Biochemist: The target is the bacterial phosphate regulon transcriptional regulatory protein PhoB.

Its sequence is: MTRVLLIDDEPALLESLSYSLEKNGFSPLPATTLAAAQAHLDTGAVDLIVLDLMLPDGDGFSLLEARRASGPRPPLIVLSSRSGEADRVRALESGADDYVVKPFSPREMVARIRAVLRRTSGEDAPSAGRPAPLALDTKARRVTVQGQPLELTRAEFDILALLSSEPGHVFSRSRIIAANWGDGFALSDRTIDSHVKALRRKLGDAGGDPNWIETVRGVGYRLEQSVERS

The starting minibinder is: PSKLEKLINKGIKYYEKLAKEAKKKGLDSEYIVYLHMAVFFKRLKKSTDMSEKEKYELIKQTVKESRAVIKKIKDN

Predicted starting complex, target first:
Amino acid sequence: MTRVLLIDDEPALLESLSYSLEKNGFSPLPATTLAAAQAHLDTGAVDLIVLDLMLPDGDGFSLLEARRASGPRPPLIVLSSRSGEADRVRALESGADDYVVKPFSPREMVARIRAVLRRTSGEDAPSAGRPAPLALDTKARRVTVQGQPLELTRAEFDILALLSSEPGHVFSRSRIIAANWGDGFALSDRTIDSHVKALRRKLGDAGGDPNWIETVRGVGYRLEQSVERS
Amino acid sequence: PSKLEKLINKGIKYYEKLAKEAKKKGLDSEYIVYLHMAVFFKRLKKSTDMSEKEKYELIKQTVKESRAVIKKIKDN
């Protein structure tokens, strides 16, 4: 039975969401404070986290940023408001796996939880059905598509290598730029979008799938989890 | 209290009443939506990061979205 940690400082909301999750076959673990949430996480018995960023003191971001530190970590869904676009971007850059915009129906929450669990378990996503191999050797800076070498520019390779370091993780445009252009400020004549377009075209021309690189509207890019090399 | 603070306080009371009524009727999906709205207004009351204009726009948009979600729940 899947154990879902629900973090929000409103007890009535936690009670109601817990009831909805139970009806849908989940085991809710409510927490109104970060201390209570951490106690659940310390048991290792949490399969997914739902985190409300609209906490009075901003503690939600501290949990999100701190959980990178060690060991296996459960996937995390952020609850956000519509005005929180910057917070959504920051949360996804910090490793959140999805977000749900408030107000939401219980059906939407359950659907998002199931979709995230499907993605992190390696089961097929609705768009995944093309088991075409893509292989990166980051030490040798080599890429093969269907076993054939693919020649990429330095920028294209560095973008692909960054995305492939955490398949399924969304990288914002600013994080991609920082990784590729941080010390090469005078060399930044092209936008990330242009490099991704060229990279997609080269993947497609080589017999791969341009959609291996997925655009997450309003946030950035990710590599589909069907890529099995790390 | 300001005009905006009065609006926010009215929003809290209005949505708390709707949530209470939905809970009595066993309307679980509506209850969660109304509870989100009450919490939204409570948090907006405490917010110091937004101008009055930004708060008014956020209220208008959030109320509009809550009505759309409620309509979907009732239509299904």

Structural biologist: Every structure and effect here comes from a computed assessment of the interface, not from measurement.

Biochemist: The first step is p.Val33Ser, in the binder's helix 2. What happens?

Structural biologist: Val33 rests against Pro103 in a target loop. With serine, computed binding goes down sharply, and the binder has no reliable placement. A small polar group is probably a poor partner for the nonpolar proline ring. The starting design remains the template, the sequence on which the next substitution is made.

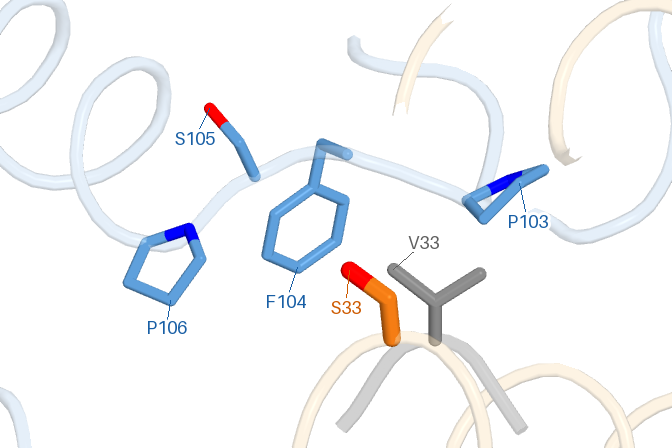
The binder's p.Val33Ser is shown with the old side chain in gray, the new one in orange, and target Pro103, Phe104, Ser105 and Pro106 in blue. In every panel, a dashed line is a polar contact in that particular model; the text goes by what most predictions agree on, which may be fewer bonds.

Biochemist: What about p.Gln61Glu, in helix 3?

Structural biologist: Gln61 lies against target Arg82. The variant scores about level with the template, so glutamine stays. Glu61 only grazes that arginine, so the opposite charges apparently form no useful pair.

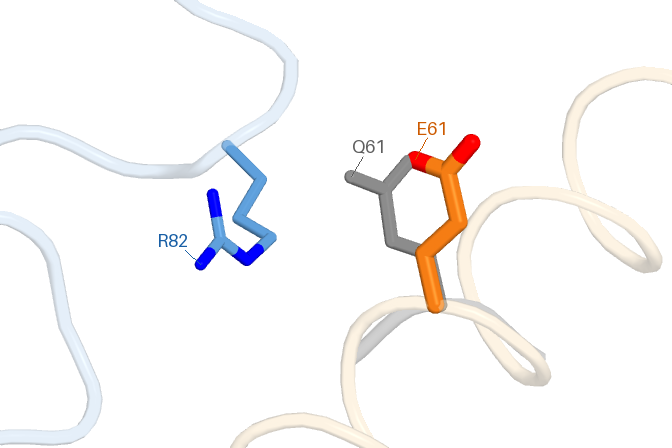
Substitution p.Gln61Glu appears beside target Arg82.

Biochemist: And p.Arg43Glu, in helix 2?

Structural biologist: Arg43 forms salt bridges with target Asp8, Asp9 and Asp52 and a hydrogen bond to the backbone of target Met54, although the target's positive Lys102 is close. The substitution is predicted to impair binding severely and is dropped. No dependable pose emerges, probably because the acidic cluster repels glutamate.

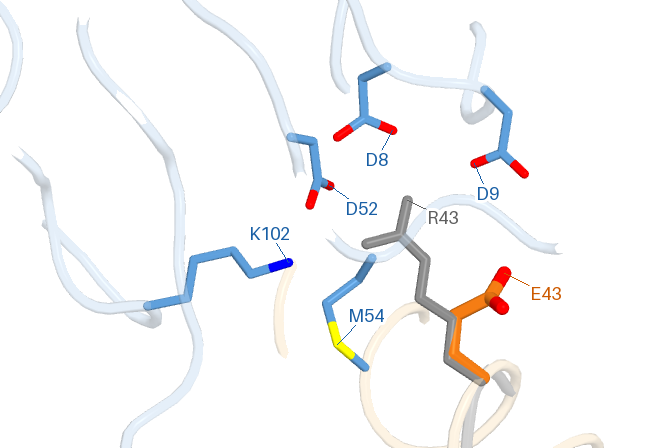
The p.Arg43Glu variant is laid onto the template's pose, with target Asp8, Asp9, Asp52, Met54 and Lys102.

Biochemist: What does p.Lys42Arg do, next door?

Structural biologist: Lys42 has no consistent contact with the target. Computed binding hardly moves, and the template keeps lysine. Arginine preserves the charge and likewise finds no lasting partner.

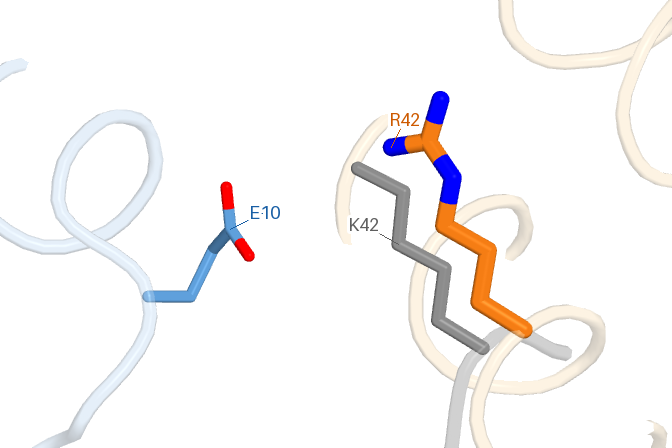
Substitution p.Lys42Arg is drawn with target Glu10.

Biochemist: How does p.Arg43Asn fare?

Structural biologist: This again replaces the arginine that bridges the target's aspartates. It scores far below the template and is set aside. The binder's placement becomes uncertain. Since asparagine is neutral, repulsion cannot explain both results here, and the site seems to need arginine's positive charge, its reach, or both.

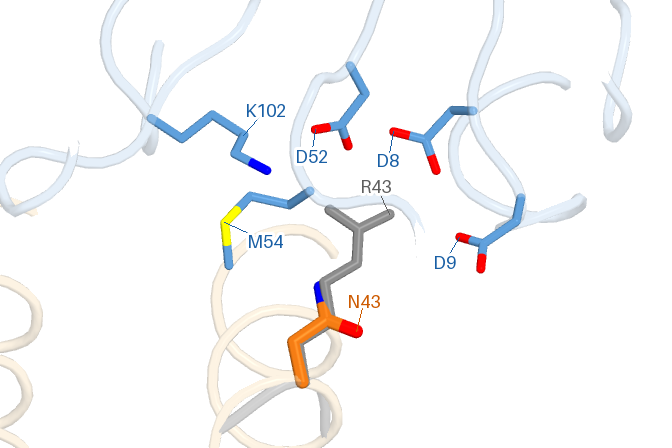
The p.Arg43Asn variant is overlaid on the template's pose, alongside target Asp8, Asp9, Asp52, Met54 and Lys102.

Biochemist: What happens with p.Val33Phe?

Structural biologist: The valine against target Pro103 gives way to an aromatic ring. Computed binding goes down steeply, so valine stays. There is no trustworthy pose to inspect, but phenylalanine may be too bulky. Together with serine, it suggests that this position needs a compact nonpolar side chain.

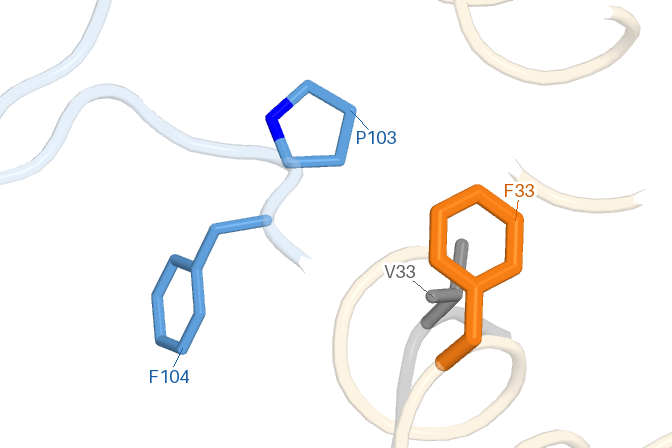
Substitution p.Val33Phe is shown with target Pro103 and Phe104.

Biochemist: And the charge reversal p.Glu21Lys, in helix 1?

Structural biologist: Glu21 makes no sustained contact with PhoB. Predicted binding is essentially unchanged, and the template stands. Lys21 makes none either, so the position is probably too remote for its charge to matter.

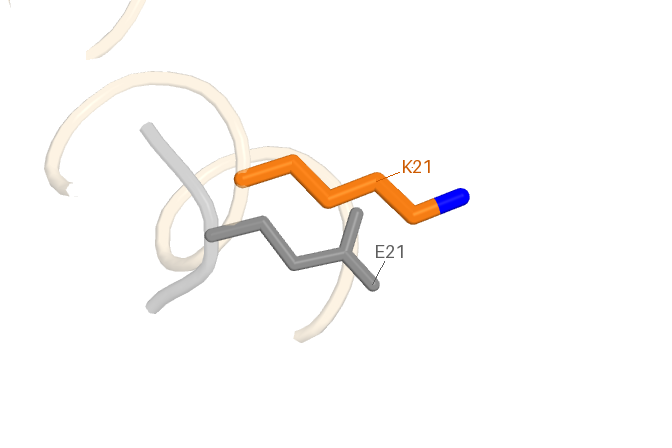
Substitution p.Glu21Lys is shown with no target residue near enough to draw.

Biochemist: The next step is p.Thr62Met, in helix 3. What follows?

Structural biologist: Thr62 only brushes target Pro103. The variant scores about the same as the template and is not kept. The longer methionine does settle against that proline, so the contacts alone do not explain the flat result.

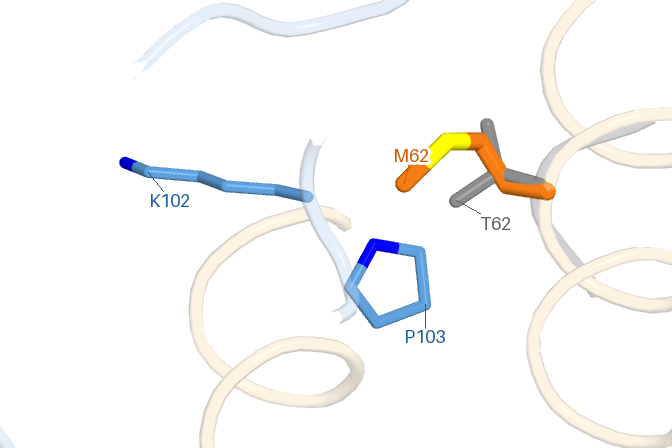
Substitution p.Thr62Met appears with target Lys102 and Pro103.

Biochemist: What about p.Val39Asn, in helix 2?

Structural biologist: Val39 leans on Glu10 in a target loop. Asparagine is predicted to impair binding, so valine is retained. The variant has no well-defined pose. Valine may cover the nonpolar stem of the glutamate better than asparagine, which is polar and also tends to suit helices poorly.

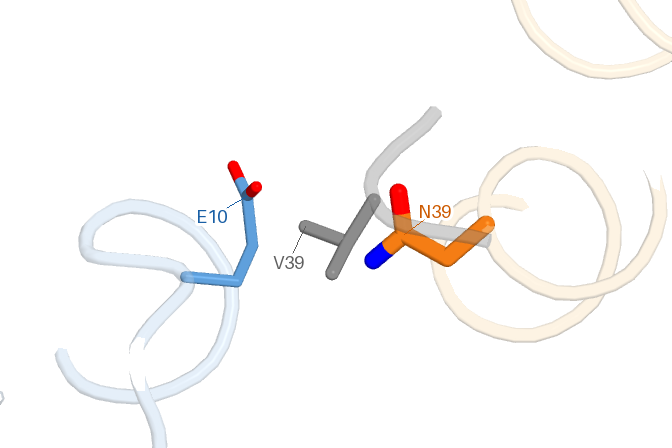
Substitution p.Val39Asn is drawn beside target Glu10.

Biochemist: And p.Asn76Trp, at the binder's C-terminus?

Structural biologist: Asn76 sits in a loop and scarcely reaches target Arg107. Computed binding holds steady, and asparagine stays. Tryptophan lies against the arginine, but a contact from a possibly mobile chain end may be worth little.

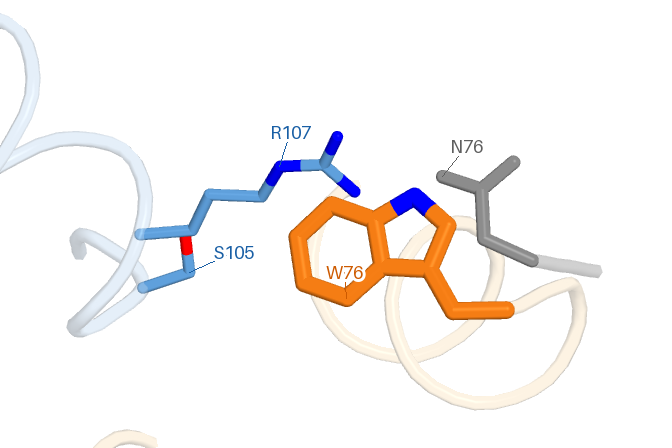
Substitution p.Asn76Trp is shown with target Ser105 and Arg107.

Biochemist: What does p.Ile32Phe do, in helix 2?

Structural biologist: Ile32 touches target Ser16, Leu17 and Pro106, all in helices. Computed binding goes up greatly, and this variant becomes the template. Phe32 keeps those partners and also reaches target Leu13 and Phe104, while binder His36 loses contact with target Pro103. The larger ring probably fills this mostly hydrophobic patch more completely.

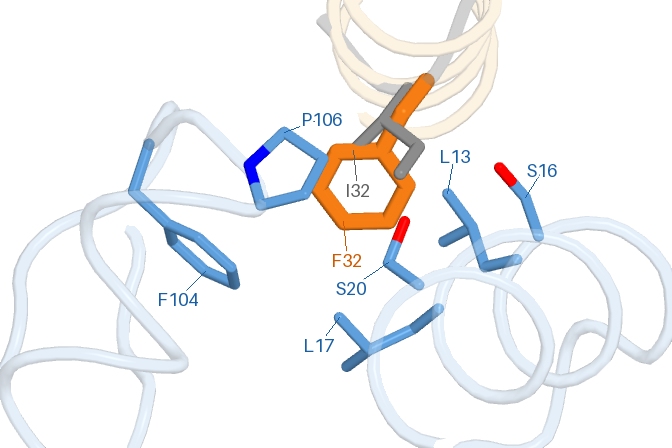
Substitution p.Ile32Phe appears among target Leu13, Ser16, Leu17, Ser20, Phe104 and Pro106.

Biochemist: How about the charge reversal p.Glu65Arg, in helix 3?

Structural biologist: Glu65 pairs with target Arg82 in the starting design, but in the current template it merely skims target Pro103. Arginine is predicted to improve binding and is carried forward. Arg65 lies along target Val101 and Pro103, and binder Val33 and His36 regain contact with that proline. Its long side chain may help seat the binder on this stretch.

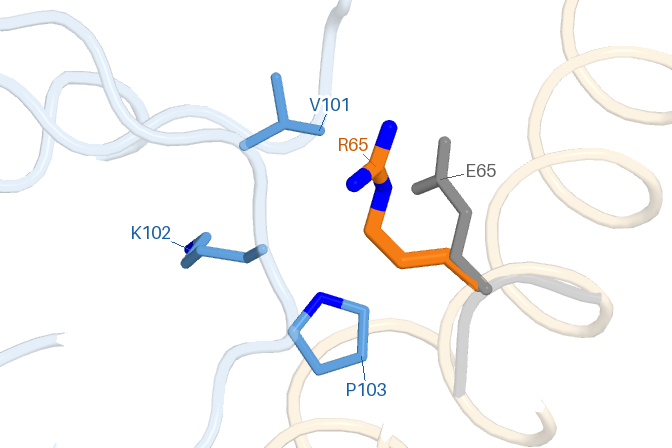
Substitution p.Glu65Arg is drawn with target Val101, Lys102 and Pro103.

Biochemist: What happens with p.Ser29Asp, early in helix 2?

Structural biologist: Ser29 has only a glancing contact with target Pro106. The variant scores on a par with the template, which keeps serine. Aspartate sits more fully against the proline, but a charged group presumably gains little from a nonpolar ring.

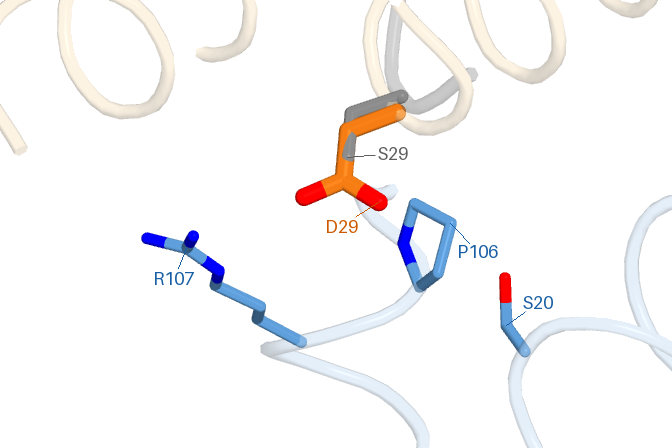
Substitution p.Ser29Asp is shown with target Ser20, Pro106 and Arg107.

Biochemist: And p.His36Gln, further along that helix?

Structural biologist: His36 contacts target Leu13, Lys102, Pro103 and Phe104. The variant scores above the template and replaces it. Gln36 loses the lysine contact, keeps the others, and adds a hydrogen bond to the backbone of target Phe104.

Elsewhere, binder Gln61 gains a hydrogen bond to target Ser83, binder Arg65 gains one to the backbone of target Val101, and binder Phe32 trades target Ser16 for Ser105. The flexible amide probably meets the backbone better, though these other shifts may contribute.

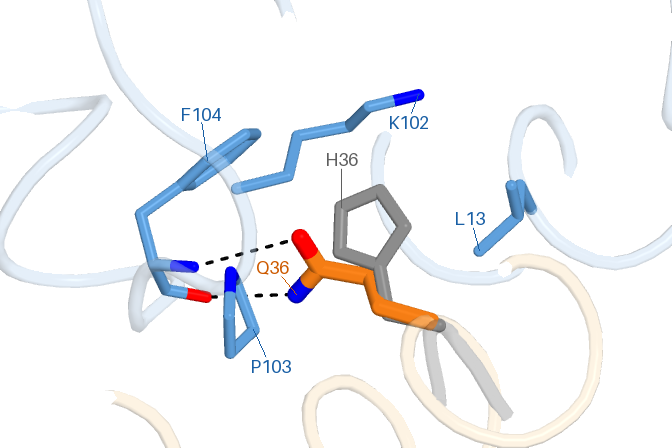
Substitution p.His36Gln appears with target Leu13, Lys102, Pro103 and Phe104.

Biochemist: What does p.Ser29Asp do on this template?

Structural biologist: Ser29 now rests against target Pro106. Computed binding again stays about level, and serine remains. Asp29 holds the same contact, while binder Phe32 loses touch with target Ser105. The added charge seems to offer nothing in either setting.

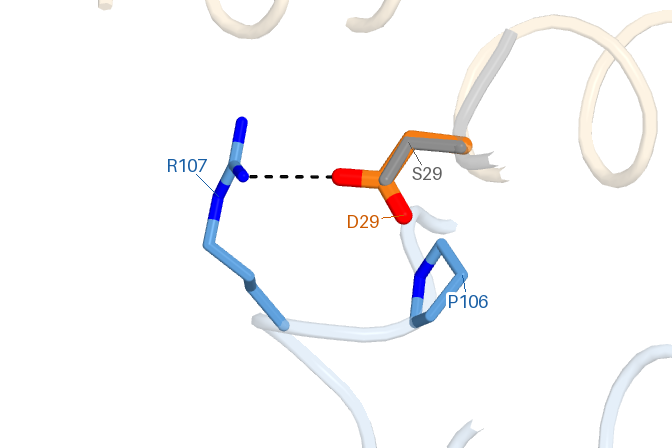
Substitution p.Ser29Asp is drawn beside target Pro106 and Arg107.

Biochemist: How does p.Asn76Leu fare?

Structural biologist: The terminal Asn76 still only grazes target Arg107. Predicted binding shows no clear change, so leucine is not adopted. It nestles against the arginine, but hydrogen bonds disappear between binder Gln61 and target Ser83, and between binder Arg65 and the target backbone at Val101 and Pro103. These changes may cancel, or, as tryptophan also suggests, this position may matter little.

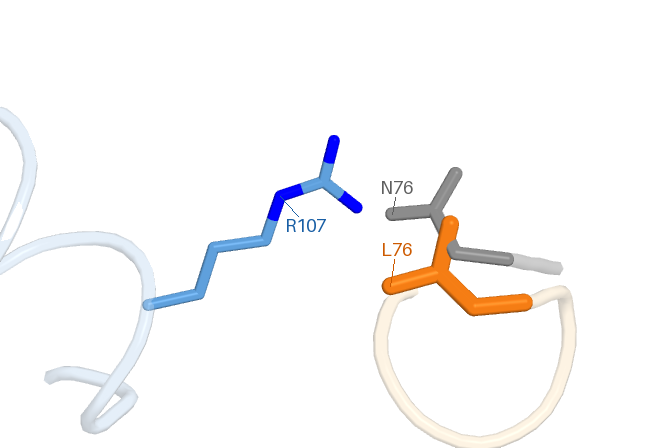
Substitution p.Asn76Leu is shown next to target Arg107.

Biochemist: Which design comes out best overall?

Structural biologist: The one carrying p.Ile32Phe, p.Glu65Arg and p.His36Gln. It scores far above the starting design, and its interface is predicted with confidence.

Its sequence is: PSKLEKLINKGIKYYEKLAKEAKKKGLDSEYFVYLQMAVFFKRLKKSTDMSEKEKYELIKQTVKRSRAVIKKIKDN

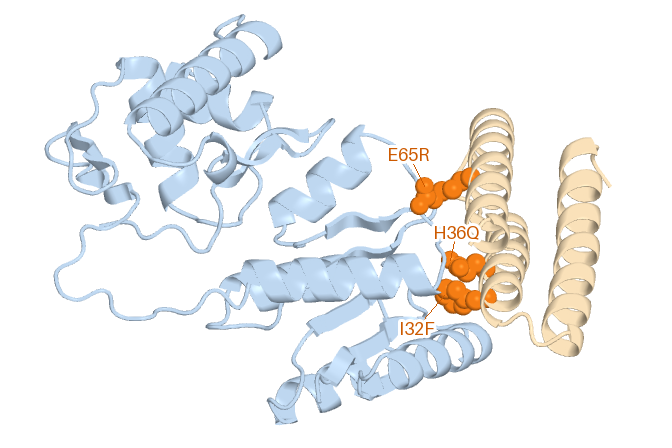
The whole final complex is shown with the target in pale blue, the binder in pale orange, and side chains that differ from the start as orange spheres.

Biochemist: So what does this target want from a binder?

Structural biologist: The predictions favor an interface carried mainly by binder helix 2. Position 32 suits an aromatic ring that spans target Leu13, Leu17, Phe104 and Pro106. Positions 33 and 39 suit a compact nonpolar residue such as valine, against target Pro103 and against target Glu10 and Leu13, respectively. Position 36 favors an amide that can hydrogen bond to the backbone of target Phe104, and position 43 a long, positive side chain for target Asp8, Asp9 and Asp52.

From helix 3, the predictions favor arginine at position 65. In the best design it hydrogen bonds to the target backbone at Val101 and Pro103 and forms a salt bridge with target Glu108.

They argue against an acidic or short neutral residue at binder position 43, a small polar or bulky one at 33, and asparagine at 39. The substitutions tried at binder positions 21, 29, 42, 61, 62 and 76 leave computed binding about where it is, even when they add a contact.